Reshaping a minibinder against cytochrome c-556

The starting design is a 70-residue, three-helix minibinder modelled against cytochrome c-556 from Rhodopseudomonas palustris. All structures and binding outcomes here are computed, not measured.

Target sequence: QQDLVDKTQKLMKDNGRNMMVLGAIAKGEKPYDQAAVDAALKQFDETAKDLPKLFPDSVKGLKPFDSKYSSSPKIWAERAKFDTEIADFAKAVDGAKGKIKDVDTLKAAMQPIGKACGNCHENFRDKEG

Starting design: MTREELEEAIKEIMKYVFGVIGEVAKNNQGKTDEQVDAIFEMIADMFLHDNYDDVKNALSIEDVKRIVFF

Predicted starting complex, target first:
């Protein structure tokens, strides 16, 4: 059970660092790097496949992050919506594969990916306290 | 930098690099400025929690940028 919580944290850490790298490239803070883009898309794809498996009923009510925000009980109460939002993320990532070749195509692909990240966090993370 | 200063720096970095995504959320999805700010605040807190050891010794927002961009 705690292994699933730790795995979720690592998955989100890796996802967040890759999003930041892509944001830096899109904004011109780093030169365009096809290998970094390809690695980020691979990480996002792994996130989309693994994340639904990390919230079985056995971890309901656990505190999966030691942070200001925790996973919402809505994950289990609205499971179909949770799974659908992850599928939307996966679709955005799949749509980007093979299409990102420069900064302009990266910026275009980041819109649906960023939307999916924000929607899931808004709906399924609760502020503690 | 304090933990609160680091979180605010990360939030500002995220607004800088992802600001277009936030504008699309307001223009196309009906989100308010406050809803977008709350989303960035939440994501910055999670990012800081996950990466605190990497950024804890940063001296400025520019140090934080160098650490998180590479």
């Amino acid at each position: 059970q705690q292994d699933l919580v730790d795995k979720t944290q690592k998955l989100m850490k890796d996802n967040g660092r890759n999003m930041m790298v892509l944001g830096a490239i899109a904004k011109g803070e780093k030169p365009y790097d096809q290998a970094a883009v390809d690695a980020a898309l691979k990480q996002f794809d792994e996130t989309a496949k693994d994340l639904p498996k990390l919230f079985p009923d056995s971890v309901k009510g656990l505190k999966p992050f030691d942070s200001k925000y925790s996973s919402s009980p809505k994950i289990w109460a609205e499971r179909a919506k949770f799974d659908t939002e992850i599928a939307d993320f996966a679709k955005a990532v799949d749509g980007a594969k093979g299409k990102i070749k420069d900064v302009d195509t990266l910026k275009a692909a980041m819109q649906p990916i960023g939307k999916a990240c924000g929607n899931c966090h808004e709906n399924f993370r609760d502020k503690e306290g | 930098m304090t933990r609160e200063e680091l979180e605010e720096a990360i939030k500002e970095i995220m607004k800088y690099v992802f600001g277009v995504i936030g504008e699309v959320a307001k223009n196309n999805q009906g989100k308010t400025d406050e809803q977008v700010d709350a989303i960035f605040e939440m994501i910055a807190d999670m990012f800081l929690h996950d990466n605190y050891d990497d950024v804890k010794n940063a001296l400025s927002i520019e140090d934080v940028k160098r650490i998180v961009f590479f």

The binder's first helix lays Met14, Val17, Phe18 and Ile21 across a patch formed by target Met19, Met20, Gly23, Met110 and Gly114. Its second helix sets Phe47 against target Gly16, Arg17 and Met20 and reaches a more polar area around target Lys68, Tyr69, His121 and Arg125. The third rests Val68 and Phe69 on target Met20. Each variant mutates the current lead, the best binder so far, beginning with this design.

1. Is Phe70→Thr beneficial, detrimental or neutral? Slightly beneficial, by prediction, and the variant becomes the current lead. At the binder's tail, phenylalanine rests against target Lys30, whereas threonine only grazes it. Binder Phe18 and Ile21 gain packing with target Met20 and Met110, respectively, which may outweigh the lost ring.

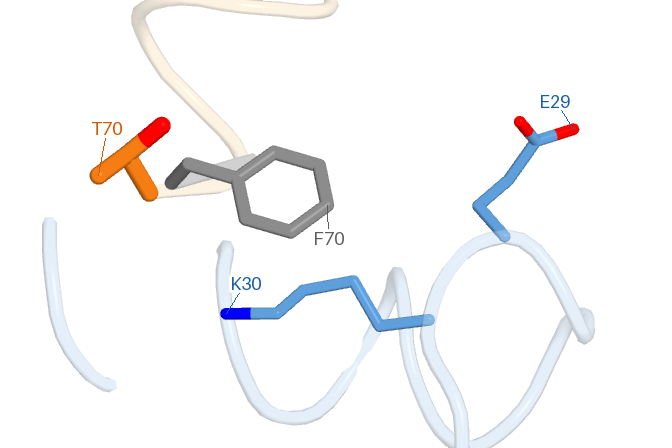
Phe70→Thr near target Glu29 and Lys30, with the old side chain gray, the new one orange and target residues blue. Here and below, any dashes link polar atoms that lie close in one sampled model; the text counts only contacts that most of the models share.

2. Would Glu7→Trp/His49→Gln/Asp54→Trp mature affinity? No, predicted affinity falls sharply, and the lead stands. Binder Glu7 and Asp54 form salt bridges with target Lys68 and Arg17, and His49 hydrogen-bonds to target Asp66. The variant cannot be placed reliably, so its contacts are unknown. Trading two paired acids for bulky rings is a plausible cause, but no mutation is isolated.

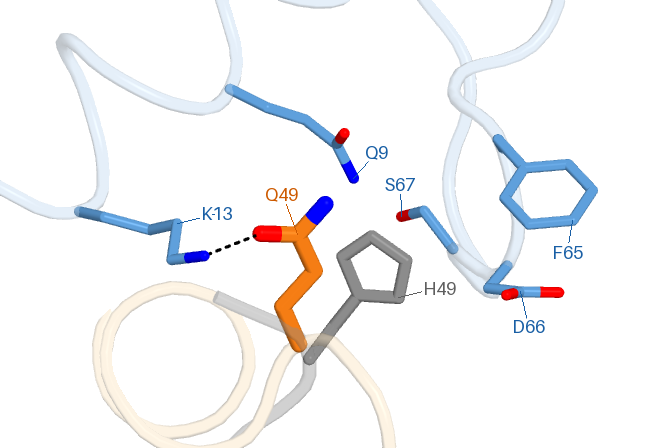
His49→Gln near target Phe65, Asp66 and Ser67.

3. Would Met42→Asp outcompete the current lead? Plausibly not; they are predicted to be evenly matched, and the lead stays. This second-helix methionine lies against target Tyr69, His121 and Arg125, while aspartate pairs with target Lys127. The salt bridge may just repay the lost packing.

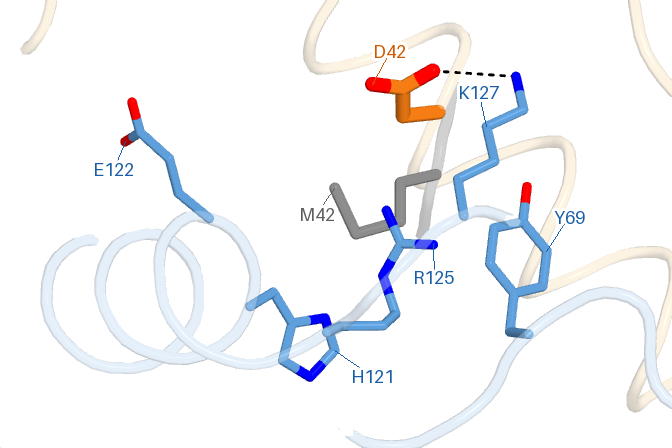
Met42→Asp with target Tyr69, His121, Arg125 and Lys127.

4. Does Val20→Ile/Val24→Ala/Met46→Ala help, hurt or make no difference? It helps predicted binding slightly, and all three mutations carry forward. On the first helix, Ile20 reaches target Lys107 where valine only brushed target Gln111, and position 24 keeps its glancing contact. On the second, Ala46 gives up most of methionine's packing with target Tyr69, His121 and Arg125. Longer reach or relieved crowding could contribute, but their shares cannot be separated.

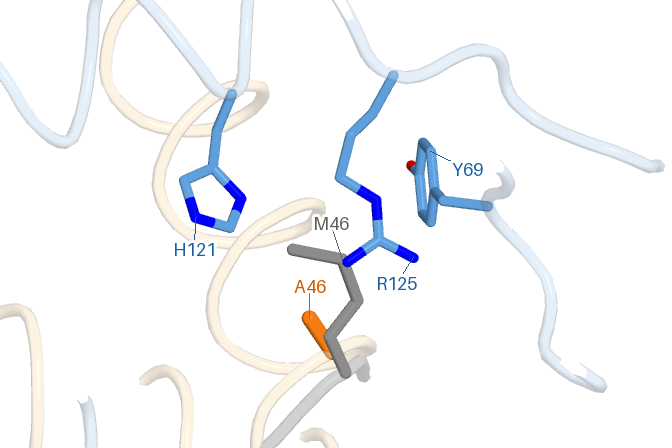
Met46→Ala beside target Tyr69, His121 and Arg125.

5. Is Tyr16→Asp/Met42→Asp an affinity-maturing change? No, computed affinity stays flat, and the lead is unchanged. First-helix Tyr16 lies against target Lys27 and Glu29 and hydrogen-bonds to the latter. Aspartate forms a salt bridge with that lysine but sits near the glutamate's like charge. Binder Asp42 trades packing on target Tyr69 for a salt bridge to target Arg125. Losses elsewhere, including binder Glu7's bridge to target Lys68, may offset the gains.

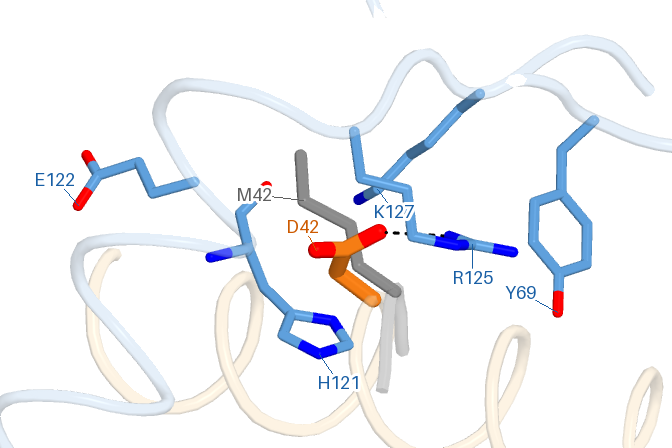
Met42→Asp among target Tyr69, Arg125 and Lys127.

6. Could Tyr16→Asp/Phe69→Tyr beat the current lead to the target? Probably not; the prediction is a tie, so neither mutation is kept. Binder Asp16 again meets both attraction and repulsion. On the third helix, tyrosine reproduces phenylalanine's packing with target Met20, Ala24 and Glu29 and its backbone hydrogen bond to target Lys30, suggesting that the hydroxyl adds little.

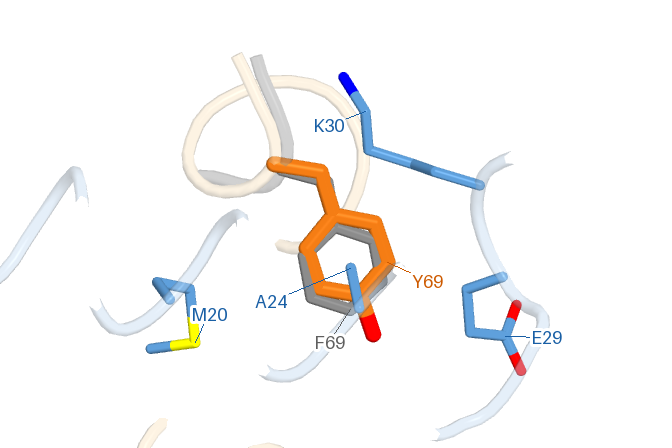
Phe69→Tyr with target Met20, Ala24, Glu29 and Lys30.

7. Which label fits Gln29→Asp: beneficial, detrimental or neutral? Neutral, as modelled, and the lead stays. Late in the first helix, both side chains touch target Lys115, and aspartate adds a salt bridge. Surface ion pairs compete with water, which may be why this one earns so little.

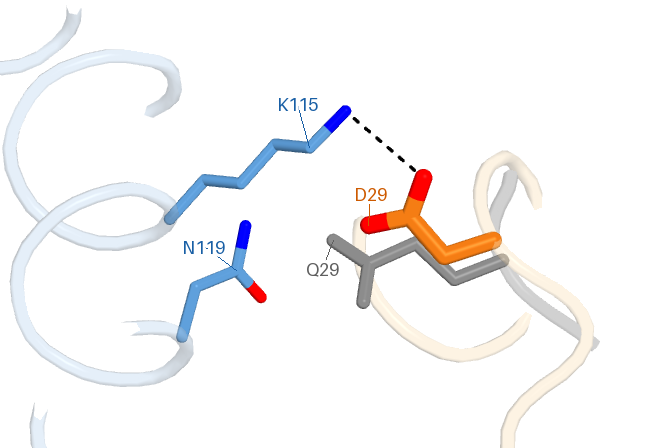
Gln29→Asp near target Lys115 and Asn119.

8. Does Ile43→Glu mature affinity? Yes, predicted affinity rises slightly, making this the current lead. The second-helix isoleucine simply leans on target His121. Glutamate keeps that contact, hydrogen-bonds to the histidine and forms a salt bridge with target Arg125. An acid that engages both neighbours appears to suit this polar site.

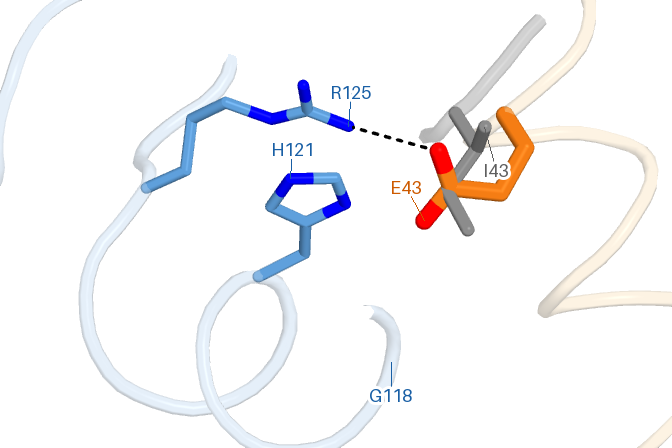
Ile43→Glu with target Gly118, His121 and Arg125.

9. Would Phe18→Trp win a contest with the current lead? Plausibly not; modelled binding is about equal, and phenylalanine stays. From the first helix it touches target Met19, Met20, Gly23 and Met110. Tryptophan keeps the first two and hydrogen-bonds to the backbone of target Met19 but loses the others, apparently an even trade.

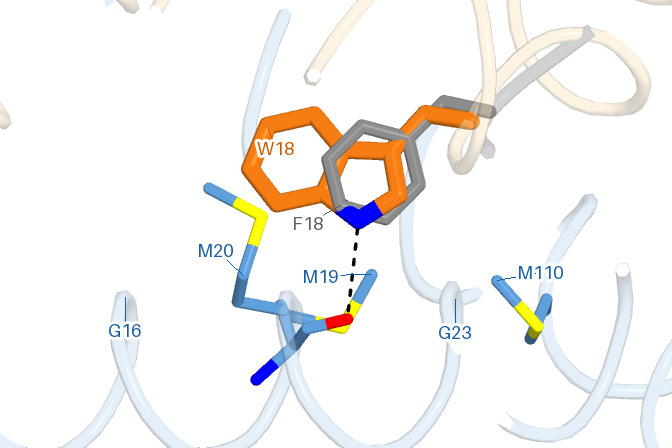
Phe18→Trp among target Met19, Met20, Gly23 and Met110.

10. Is Tyr16→Asp alone a gain, a loss or neither? Neither, by prediction, so the lead holds. Aspartate exchanges tyrosine's packing and hydrogen bond with target Glu29 for a salt bridge to target Lys27. Repulsion from the same glutamate may help cancel the benefit.

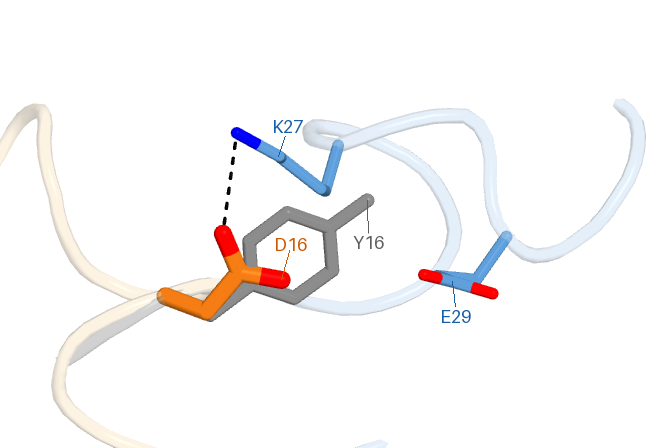
Tyr16→Asp beside target Lys27 and Glu29.

11. Would Tyr16→Asp/Ile21→Tyr count as affinity maturation? No, it erodes predicted affinity and is set aside. First-helix Ile21 fits against target Met110 and Gly114. Tyrosine retains both, reaches target Met19 and hydrogen-bonds to the backbone of target Met110, but binder Ile20 loses target Lys107 and Met110. Binder Asp16 pairs with target Lys27 without packing against it. Since Asp16 alone is neutral on this lead, the larger ring is the likelier cause, perhaps by displacing its neighbours.

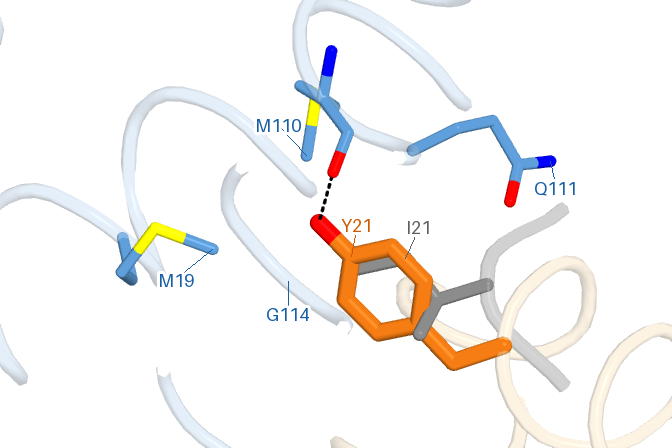
Ile21→Tyr with target Met19, Met110, Gln111 and Gly114.

12. With binder Glu43 now present, would Gln29→Asp outcompete the current lead? Probably not; they look level in the prediction, and glutamine stays. A salt bridge to target Lys115 replaces packing against it, again with no apparent net return.

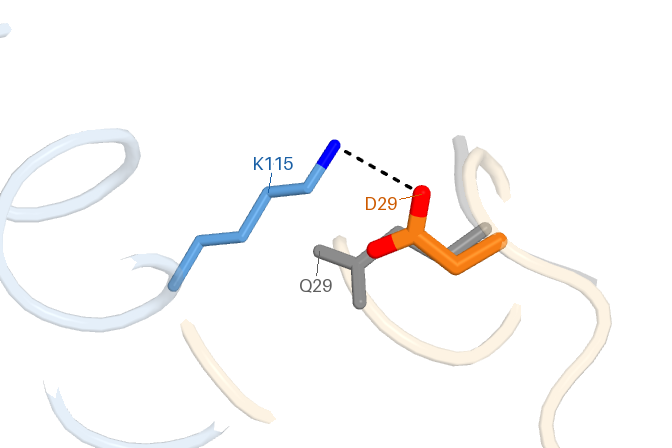
Gln29→Asp beside target Lys115.

13. On this lead, is Tyr16→Asp/Met42→Asp beneficial, detrimental or neutral? Beneficial for predicted binding, and the variant becomes the current lead. Asp16 swaps the hydrogen bond to target Glu29 for a bridge to target Lys27, while binder Lys65 now pairs with that glutamate, possibly easing repulsion. Position 42 exchanges packing on target His121 for a backbone hydrogen bond to target Tyr69. The same pair is neutral in variant 5, which lacks only binder Glu43, so context seems to matter. Neither aspartate can take sole credit.

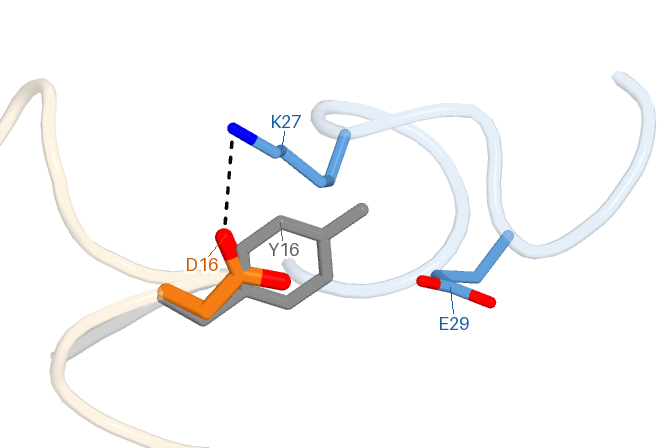
Tyr16→Asp near target Lys27 and Glu29.

14. Does Glu8→Gln/Gln29→Glu/Val68→Ala mature affinity? No, computed affinity slips slightly, and the lead remains. Binder position 8 has no lasting target contact either way, and position 29 still touches target Lys115. On the third helix, Val68 sits against target Met20, which alanine scarcely reaches. That lost hydrophobic contact is a reasonable suspect, though it is not tested alone.

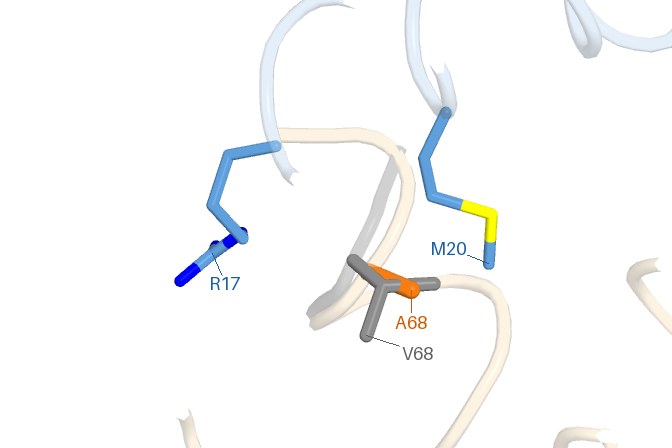
Val68→Ala with target Arg17 and Met20.

15. Could Ile67→Val/Thr70→Ala displace the current lead from the target? Plausibly not; predicted binding is similar, and neither is adopted. Binder position 67 hydrogen-bonds to target Arg17 through its backbone, which valine preserves. Position 70 only skims the target before and after, so trimming these side chains seems to cost little.

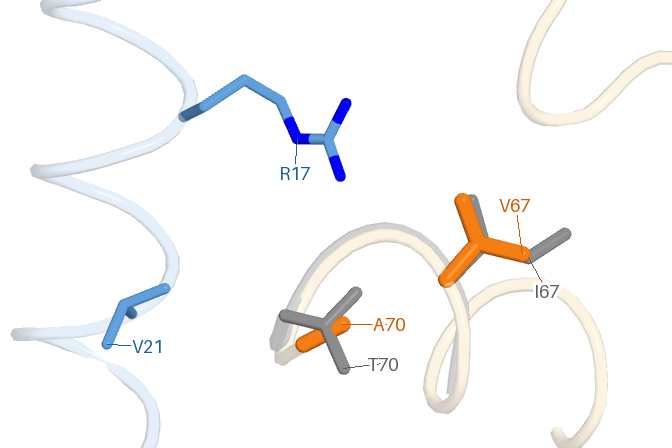
Thr70→Ala and Ile67→Val near target Arg17 and Val21.

16. Is Asp16→Glu/Gln29→Asp helpful, harmful or neutral? Neutral in the prediction, leaving the lead in place. Binder Glu16 still touches target Lys27 but loses the salt bridge, and stays near target Glu29. Binder Asp29 adds a bridge to target Lys115. The effects may cancel, or both may be small.

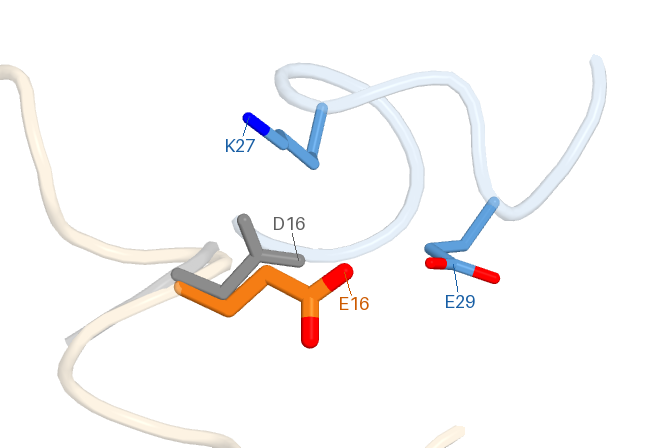
Asp16→Glu beside target Lys27 and Glu29.

17. Would Ile10→Gly/His49→Trp/Lys65→Asn be affinity-maturing? No, predicted affinity drops steeply, and the lead is retained. In the lead, His49 touches target Lys68, Lys65 pairs with target Glu29, and Ile10 makes no sustained target contact. The variant has no dependable bound arrangement, so contacts cannot settle the cause. Glycine may destabilize the first helix, tryptophan may crowd the target's loop, and asparagine cannot keep the salt bridge.

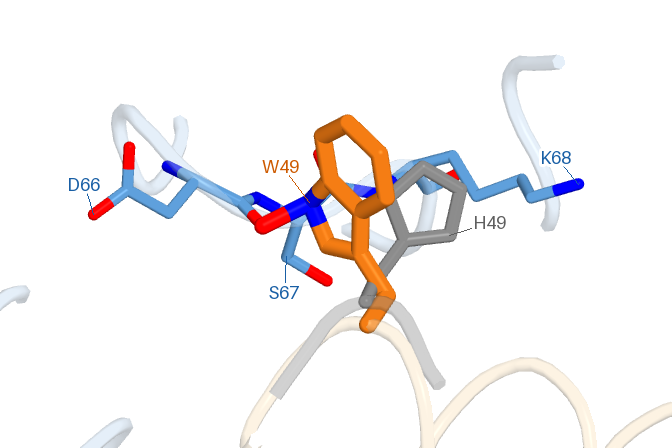
His49→Trp with target Asp66, Ser67 and Lys68.

18. Would Gln29→Gly/Asp42→Glu/Ile67→Asp outcompete the current lead? Probably not; they are modelled as evenly matched, and the lead stays. Glycine lets go of target Lys115. Binder Glu42 replaces a backbone hydrogen bond to target Tyr69 with packing and bridges to target Arg125. Binder Asp67 keeps its backbone bond to target Arg17 and adds a salt bridge, but binder Asn51 loses its hydrogen bond to that arginine. Gains and losses appear to balance.

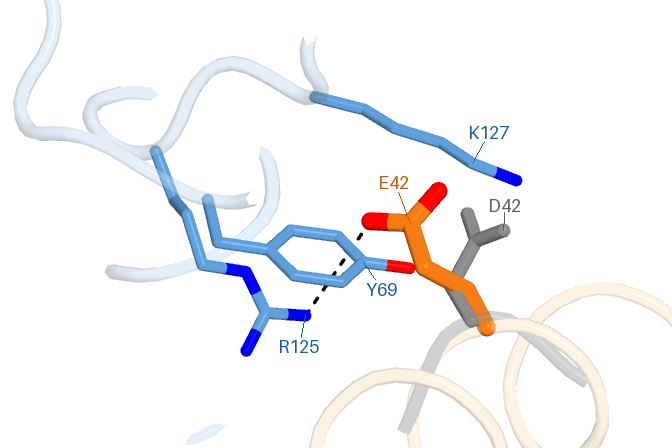
Asp42→Glu among target Tyr69, Arg125 and Lys127.

19. Is Gln35→Glu best called beneficial, detrimental or neutral? Neutral, as computed, and it is not kept. Neither side chain at this second-helix position steadily engages the target, which probably explains the indifference.

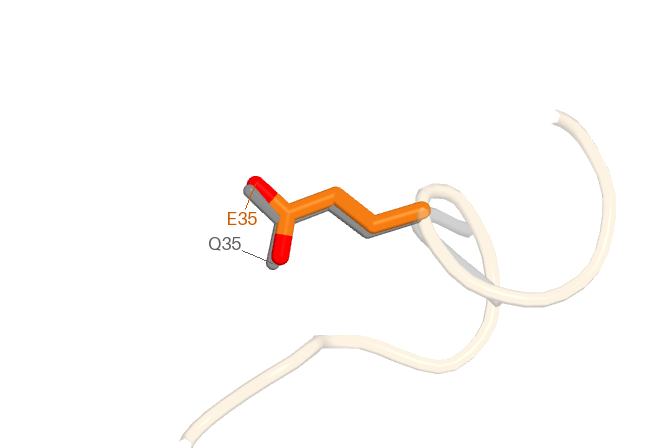
Gln35→Glu, with no target residue close enough to be drawn.

The best design overall is variant 13, which carries Tyr16→Asp/Val20→Ile/Val24→Ala/Met42→Asp/Ile43→Glu/Met46→Ala/Phe70→Thr. It is predicted to bind far better than the start, with moderate confidence in its modelled interface.

Final design: MTREELEEAIKEIMKDVFGIIGEAAKNNQGKTDEQVDAIFEDEADAFLHDNYDDVKNALSIEDVKRIVFT

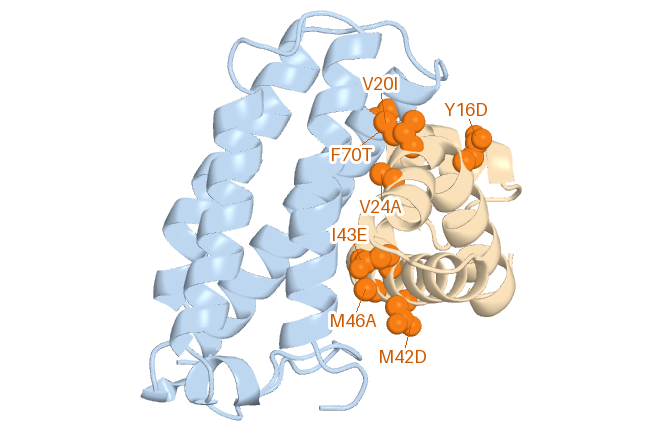
The whole final complex, with the target pale blue, the binder pale orange and side chains that differ from the start as orange spheres.

What does this target want from a binder? The predictions favor hydrophobic cover for its methionine-rich patch, supplied by binder Met14, Val17, Phe18, Ile20, Ile21, Phe47 and Val68, with an aromatic ring alongside at position 69. Extra bulk brings no evident reward: tryptophan at 18 is neutral, and tyrosine at 21 accompanies a loss.

Around that patch, they favor acids facing the target's basic residues. Binder Glu43, against target His121 and Arg125, gives a slight gain on its own, while binder Asp45 pairs with target Lys68 and Lys127, and binder Asp54 with target Lys13 and Arg17. The binder's Asp16 and Asp42 help together once Glu43 is present, and small residues suffice at 24, 46 and 70. A new salt bridge is no guarantee, as aspartate at binder position 29 shows.

The predictions argue against combinations that shrink binder Val68, replace its paired acids with tryptophan, or alter His49 while putting glycine at 10 and removing Lys65. Each warning comes from several mutations made together, so it applies more firmly to the combination than to any one residue.